The surface this nanobody covered on its target, an FCP1 homology domain-containing protein from Bacteroidota, was mostly loop, with a histidine-rich patch and a little helix alongside. Every structure here was computed, as was every verdict on whether binding rose, fell or held; nothing was measured.

Target: MLIFLDIDGVLVPAKSWQRPEILKDGFPAFSPGAVKALNQILKGDVRVVLTTSHKAHHSIVEWKNIFKERGLDITSLLTLPDNIANLNRKDEIVNWKKTNDVSEKILIIDDDKSLHELPAFLKDKWLETSSHIGLTNSHLHKMESILELQSDLTQ

Starting nanobody: QVQLVESGGGLVQAGGSLRLSCAASGSSFSTAAMGWYRQAPGKQRELVATIDSKLNTLYADSVKGRFTISRDNAKNTVYLQMNSLKPEDTAVYYCRHSDWDGGRFNMYWGQGTQVTVSS

Modelled complex:
């Protein structure tokens, strides 16, 4: 399984009235509900591609440690390329998909509204989160449904 | 926008000491989490020490007991006292600032200061 994973508006909700604590490593705490939901689907062979606007601030090893300190043990972690051209999120994902082999099931977890313009074969794999709420355990059924529907297509 | 200026790097013999400073400008310093990272040639950047706004600290195992991070909120400055230096401590040392600005989490990096420990 390959997951395109955002952080802001997914793991770190945009709450102007209640900000997540900045932990000792200098990055915000993740939502407990998001961690619980992700841990249900991060079983087996999972590749994670970080889409976050923060992606250039840390190495892959640093990102793995940030996730591990928040209860997410990610063994295969990649990032999208630095967004020097200032592409929208849809174009960043589409361009990455054009240049990278993906044989596994795809899940896109992101709040970015440009993803409404994804090609149909990717749009059906998108779990849209609310920026203010982020990923919750109530999304688990939807994530499982998105992945299950791909079993009939991928053989 | 935050700007960070590191200073205090240089050449020192093994067993010696250096004190690094990082002056921050352009944002409130007192609420920020501050840190020191380092990158040796051919290696990935690694965390050295961090200090949050409540003065809680975190150290890499390789520097624990030898390095001390501290902050002076009146001077908008974070420090790294490095004692009992070893050749393995040779690296470019980077200051990092992270905080909320409005509803957004931002991270800023300094340009680095070279530390060279001769045997």
């Amino acid at each position: 399984m390959l997951i395109f994973l955002d952080i802001d508006g997914v793991l770190v909700p945009a709450k102007s009235w209640q900000r997540p604590e900045i932990l000792k490593d200098g990055f915000p705490a993740f939502s407990p509900g998001a961690v619980k939901a992700l841990n249900q689907i991060l079983k087996g062979d999972v590749r994670v591609v970080l889409t976050t606007s923060h992606k250039a601030h840390h190495s892959i090893v640093e990102w793995k440690n940030i996730f591990k300190e928040r209860g997410l043990d990610i063994t295969s972690l990649l990032t999208l390329p630095d967004n020097i051209a200032n592409l929208n999120r849809k174009d960043e994902i589409v361009n990455w998909k054009k240049t990278n082999d993906v044989s596994e099931k795809i899940l896109i977890i992101d709040d970015d509204k440009s993803l409404h313009e994804l090609p149909a074969f990717l749009k059906d794999k998108w779990l849209e989160t609310s920026s203010h709420i982020g990923l919750t355990n109530s999304h688990l059924h939807k994530m499982e449904s998105i992945l299950e529907l791909q079993s009939d297509l991928t053989q | 926008q935050v700007q960070l200026v590191e200073s205090g790097g240089g050449l020192v013999q093994a067993g010696g000491s250096l004190r690094l400073s990082c002056a921050a400008s352009g944002s409130s310093f007192s609420t920020a989490a501050m840190g020191w990272y380092r990158q040796a040639p051919g290696k990935q950047r690694e965390l050295v020490a961090t200090i949050d706004s409540k003065l809680n600290t975190l150290y890499a195992d390789s520097v624990k007991g030898r390095f001390t991070i501290s902050r002076d909120n009146a001077k908008n400055t974070v420090y790294l006292q490095m004692n009992s230096l070893k050749p393995e401590d040779t690296a470019v040392y980077y200051c990092r600032h992270s905080d909320w600005d409005g509803g957004r989490f931002n991270m800023y990096w300094g340009q680095g200061t070279q530390v060279t420990v001769s045997s």

Numbering runs sequentially along each chain, not by an antibody scheme. Each mutant was made from the baseline, the best design up to then, and compared with it. All substitutions were in the binder.

The first mutant, T31D with R96Y, was predicted to bind far worse. In CDR3, R96 had hydrogen-bonded to the backbone of target D25, while T31 in CDR1 had no steady partner. The mutant could not be placed reliably on the target, so its contacts were unknown.

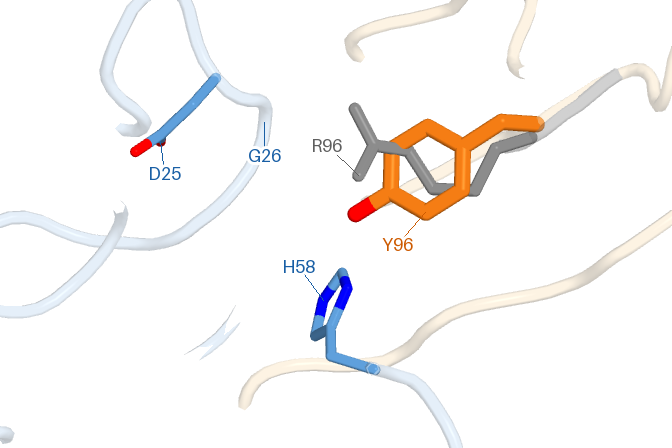
R96Y overlaid on the baseline pose near target D25, G26 and H58, with the old side chain gray, the new one orange and target residues blue. Throughout, dashed lines are the polar contacts of just the one model drawn; a bond that most other predictions lack is treated as absent in the text.

T31D alone also gave a large predicted loss and an uncertain pose. Threonine had no lasting contact to give up, so the contacts did not explain this. It did mean that R96Y could not be blamed for the previous result.

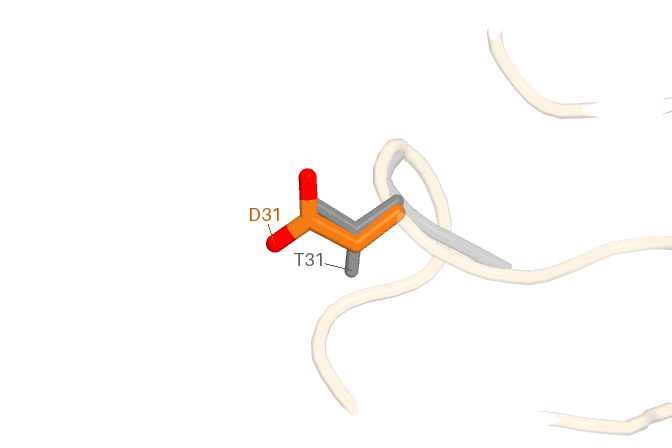
T31D overlaid on the baseline pose, with no target residue close enough to draw.

Pairing T31I with M107L scored far below the baseline. M107 in CDR3 had lain against target F27, H54, H57 and H58. Branched leucine may have fitted there less well than flexible methionine, but no dependable pose emerged, and T31I could have contributed.

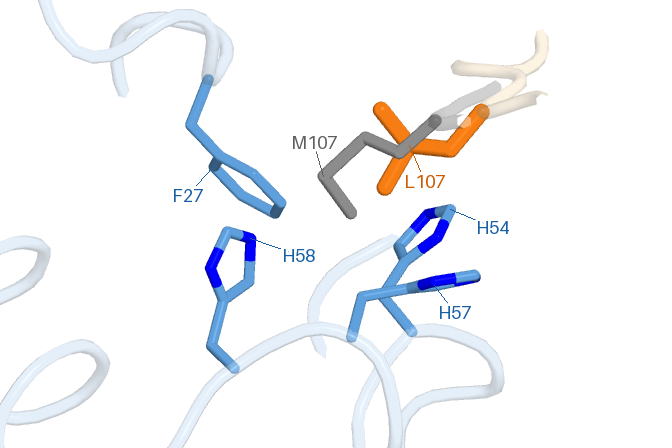
M107L beside target F27, H54, H57 and H58.

W100E was predicted to be highly damaging. This CDR3 tryptophan had rested against target V12, R19, P20, I22 and P28 and hydrogen-bonded to the P20 backbone. Glutamate left the binding mode unresolved, probably because a smaller, charged group could not replace a broad ring on a largely nonpolar patch.

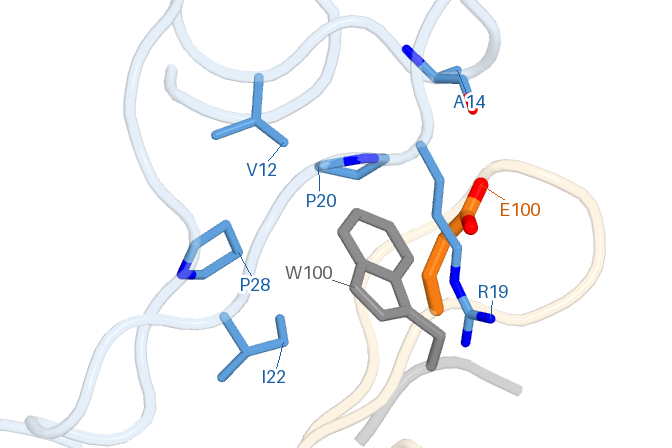
W100E among target V12, A14, R19, P20, I22 and P28.

With R96A and S98N, predicted binding was sharply reduced. These CDR3 residues had hydrogen-bonded to the target backbone at D25 and G26, respectively. Disturbing both may have loosened the hold on that loop, though the model offered no trustworthy complex to check.

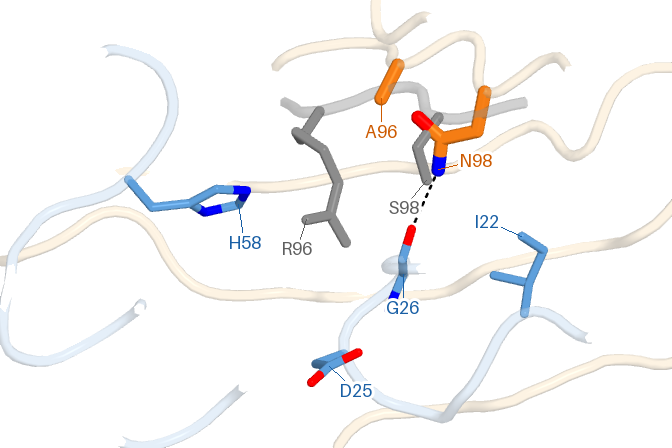
S98N and R96A near target I22, D25, G26 and H58.

S98Q plus F105G brought a large predicted loss, again without a settled pose. F105 in CDR3 had covered target I22, F27 and P28. Glycine removed that ring and added flexibility, while glutamine may have crowded the serine's site at target G26.

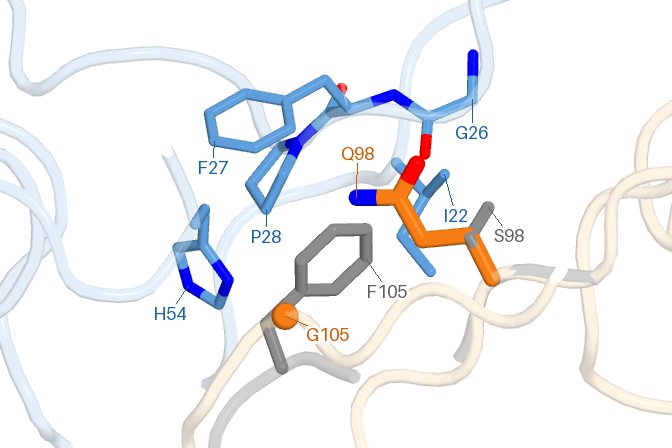
F105G and S98Q overlaid on the baseline pose near target I22, G26, F27, P28 and H54.

The L58I and F105M mutant was predicted to bind much worse. L58 in CDR2 had leaned on target K24, and F105 on the nonpolar cluster. Both positions stayed hydrophobic, yet no reliable placement was found, suggesting that shape mattered at one or both.

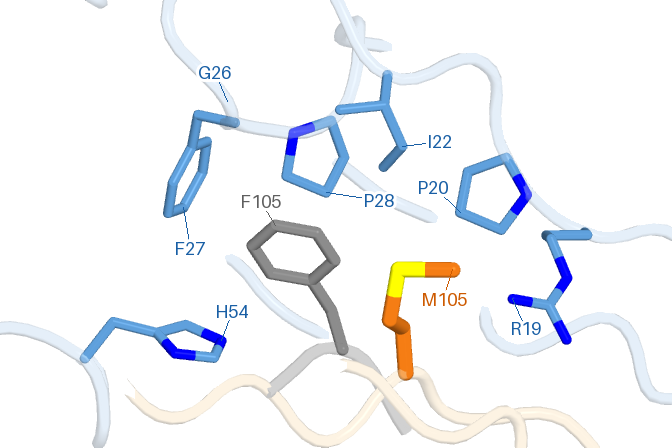
F105M near target R19, P20, I22, G26, F27, P28 and H54.

S98E with F105I scored plainly below the baseline. The pose shifted: E98 formed a salt bridge with target R19 in place of the bond to G26, and I105 met target R19, P20 and I22 but left F27 and P28. Binder R45 and T50 lost their bonds to the target's H57 and K24 backbones. The new charge pair apparently did not make up for the displaced contacts.

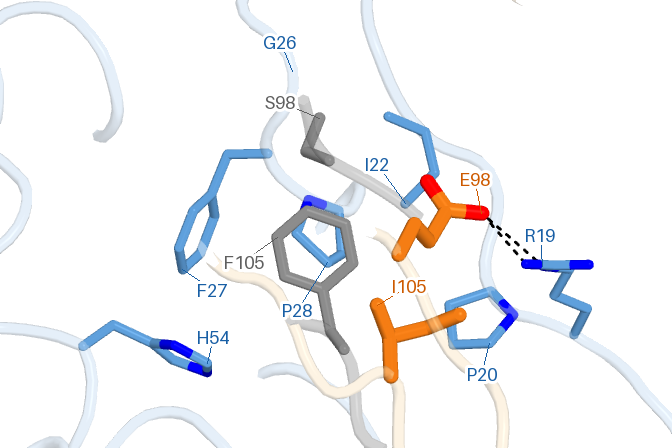
F105I and S98E near target R19, P20, I22, G26, F27, P28 and H54.

Combining F105Q and M107N was predicted to be severely damaging, and the complex was poorly defined. Both original side chains had touched target F27, so two polar amides probably left that ring without nonpolar cover.

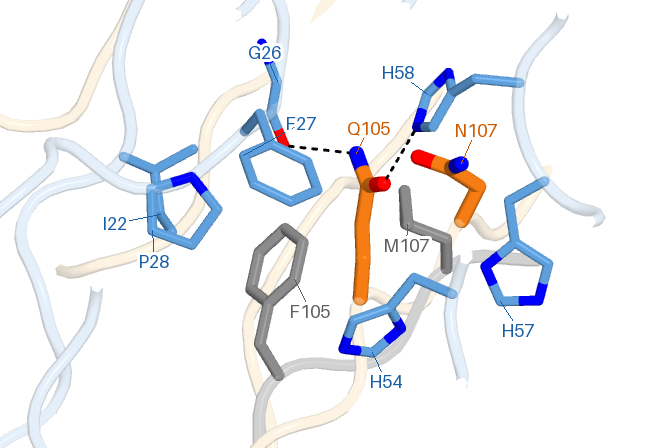
F105Q and M107N near target I22, G26, F27, P28, H54, H57 and H58.

T31D together with M107E gave a clear predicted gain. Where methionine had only packed, E107 hydrogen-bonded to target H54 and H58 while staying against H57; a carboxylate is a good acceptor for histidine NH groups. D31 merely grazed target R19. The pose shifted, moving binder R96's bond from the target's D25 backbone to G26. Since T31D alone had fared badly, M107E made the difference in this background. Both substitutions entered the baseline.

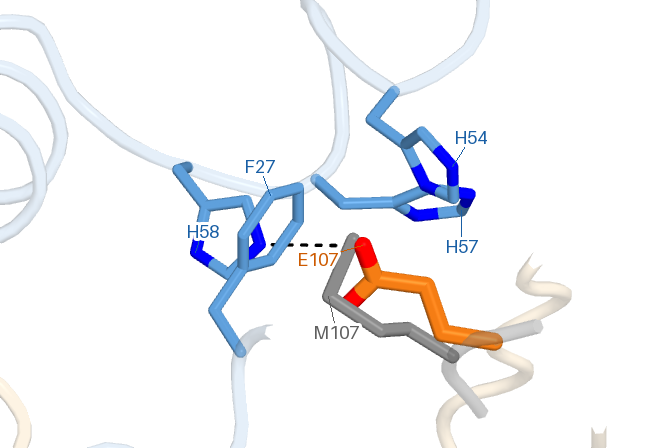
M107E beside target F27, H54, H57 and H58.

On that baseline, R104E with E107A was predicted to bind far worse and had no credible pose. R104 in CDR3 had touched target D8, which glutamate might repel, and alanine could not hydrogen-bond to the histidines. Either could have been responsible.

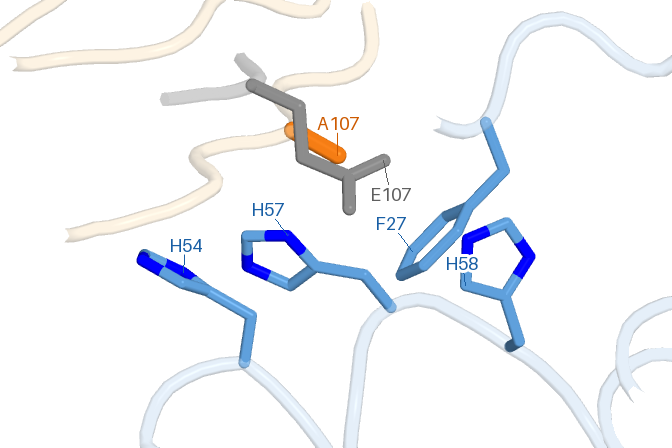
E107A beside target F27, H54, H57 and H58.

Predicted binding was greatly reduced by F105W plus E107L. Tryptophan kept target F27, P28 and H54 but lost I22 and the hydrogen bond from its own backbone to H54. Leucine touched only target H57, with none of glutamate's hydrogen bonds. A new salt bridge between binder D31 and target R19 was evidently too little compensation.

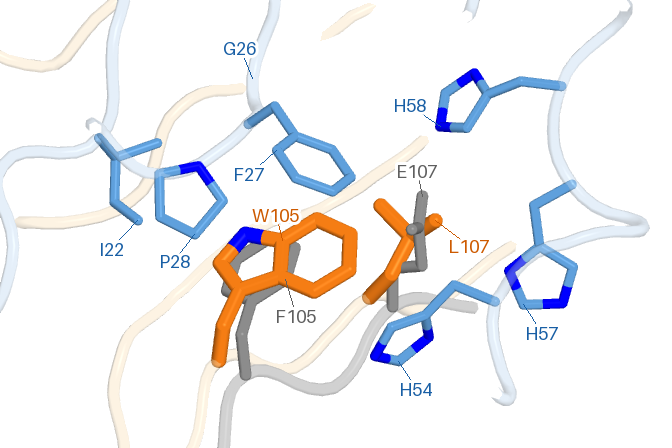
F105W and E107L near target I22, G26, F27, P28, H54, H57 and H58.

R96Y with G103E was predicted to be advantageous. Tyrosine kept arginine's hydrogen bond to the target G26 backbone, and E103 in CDR3 only brushed target A14, much as glycine had brushed that loop. Elsewhere, binder D31 paired with target R19, T50 regained the K24 backbone, and L47's backbone bonded to E62 as R45 lost its salt bridge there. Those gains had also appeared in the previous mutant, so they did not explain the result alone. Neither substitution could be credited separately, and both were kept.

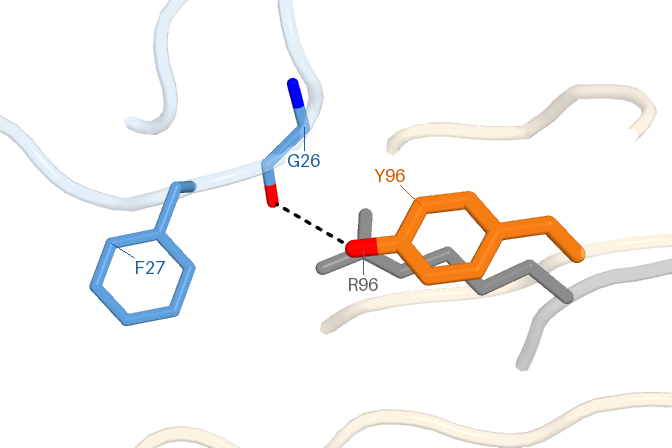
R96Y beside target G26 and F27.

N56W and E103F together scored far below the new baseline. N56 in CDR2 and E103 had only skimmed target K24 and A14, respectively. Large rings may have lacked room at these edges, but the pose was too uncertain to tell.

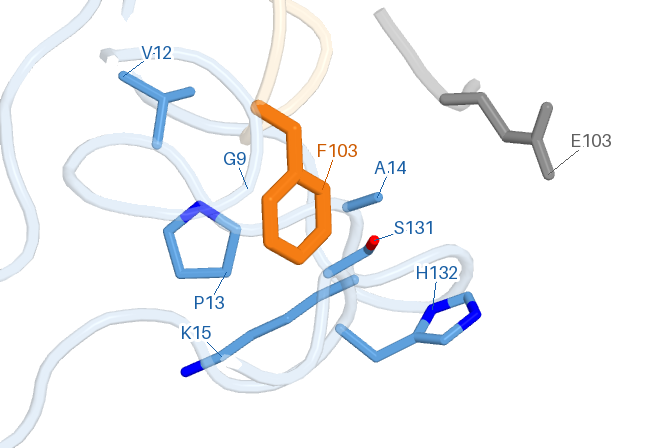
E103F overlaid on the baseline pose near target G9, V12, P13, A14, K15, S131 and H132.

D52S improved predicted binding and was carried forward. This CDR2 position lightly touched target L23 and K24 before and after, with serine also approaching I22, and binder Q44 came to rest on target S59. Such small changes explained little, though removing a negative charge from beside a loop bearing target E21 and D25 may have helped.

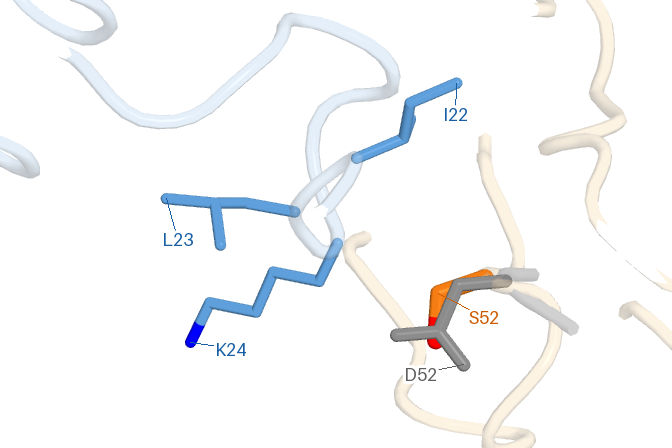
D52S beside target I22, L23 and K24.

Y96R with E107L produced a large predicted loss and no convincing pose. Y96 had bonded to the target G26 backbone, and E107 by then to target H54, H57 and H58. Arginine had served at 96 in earlier baselines, so losing the histidine bonds seemed the likelier cause.

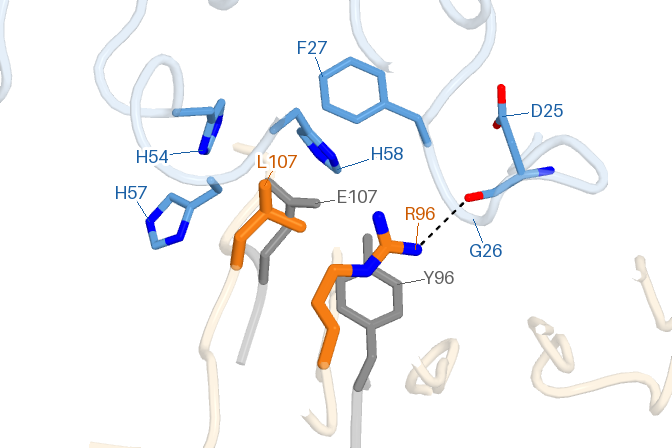
E107L and Y96R near target D25, G26, F27, H54, H57 and H58.

The best design overall carried T31D, D52S, R96Y, G103E and M107E. It was predicted to bind far better than the starting nanobody, with a confidently modelled interface.

Final nanobody: QVQLVESGGGLVQAGGSLRLSCAASGSSFSDAAMGWYRQAPGKQRELVATISSKLNTLYADSVKGRFTISRDNAKNTVYLQMNSLKPEDTAVYYCYHSDWDGERFNEYWGQGTQVTVSS

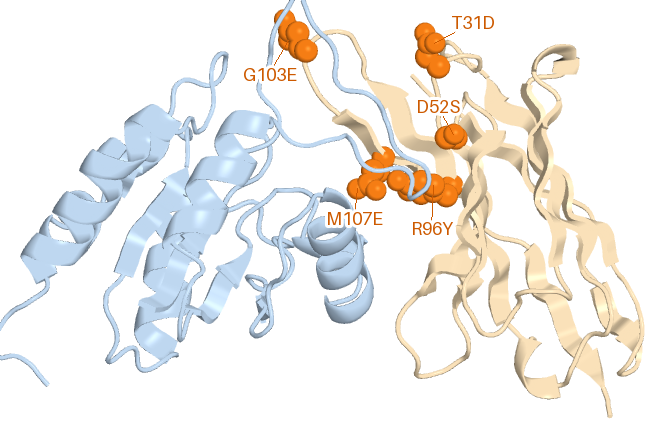
The final complex, with the target pale blue, the binder pale orange and side chains that differ from the start as orange spheres.

For this target, the predictions favored a CDR3 that paired aromatic packing with well-placed hydrogen bonds. Binder W100 covered target V12, A14, R19 and P20, and F105 covered I22, F27, P28 and H54. Glutamate at 107 suited the target's H54, H57 and H58, while Y96 and the small S98 held its G26 backbone. Around that core, binder D31 and K54 formed salt bridges with target R19 and E21, T50 and L58 met K24 and D25, and a small, neutral serine was preferred to aspartate at 52. Framework residues Y37, R45 and W109 supported the hold on target H57 and H58.

The predictions argued against glutamate at binder position 100 and against T31D on its own. They also disfavored replacing F105 or S98, putting leucine, alanine or asparagine at 107, and adding bulky rings at 56 and 103, though those substitutions were only ever tried in pairs.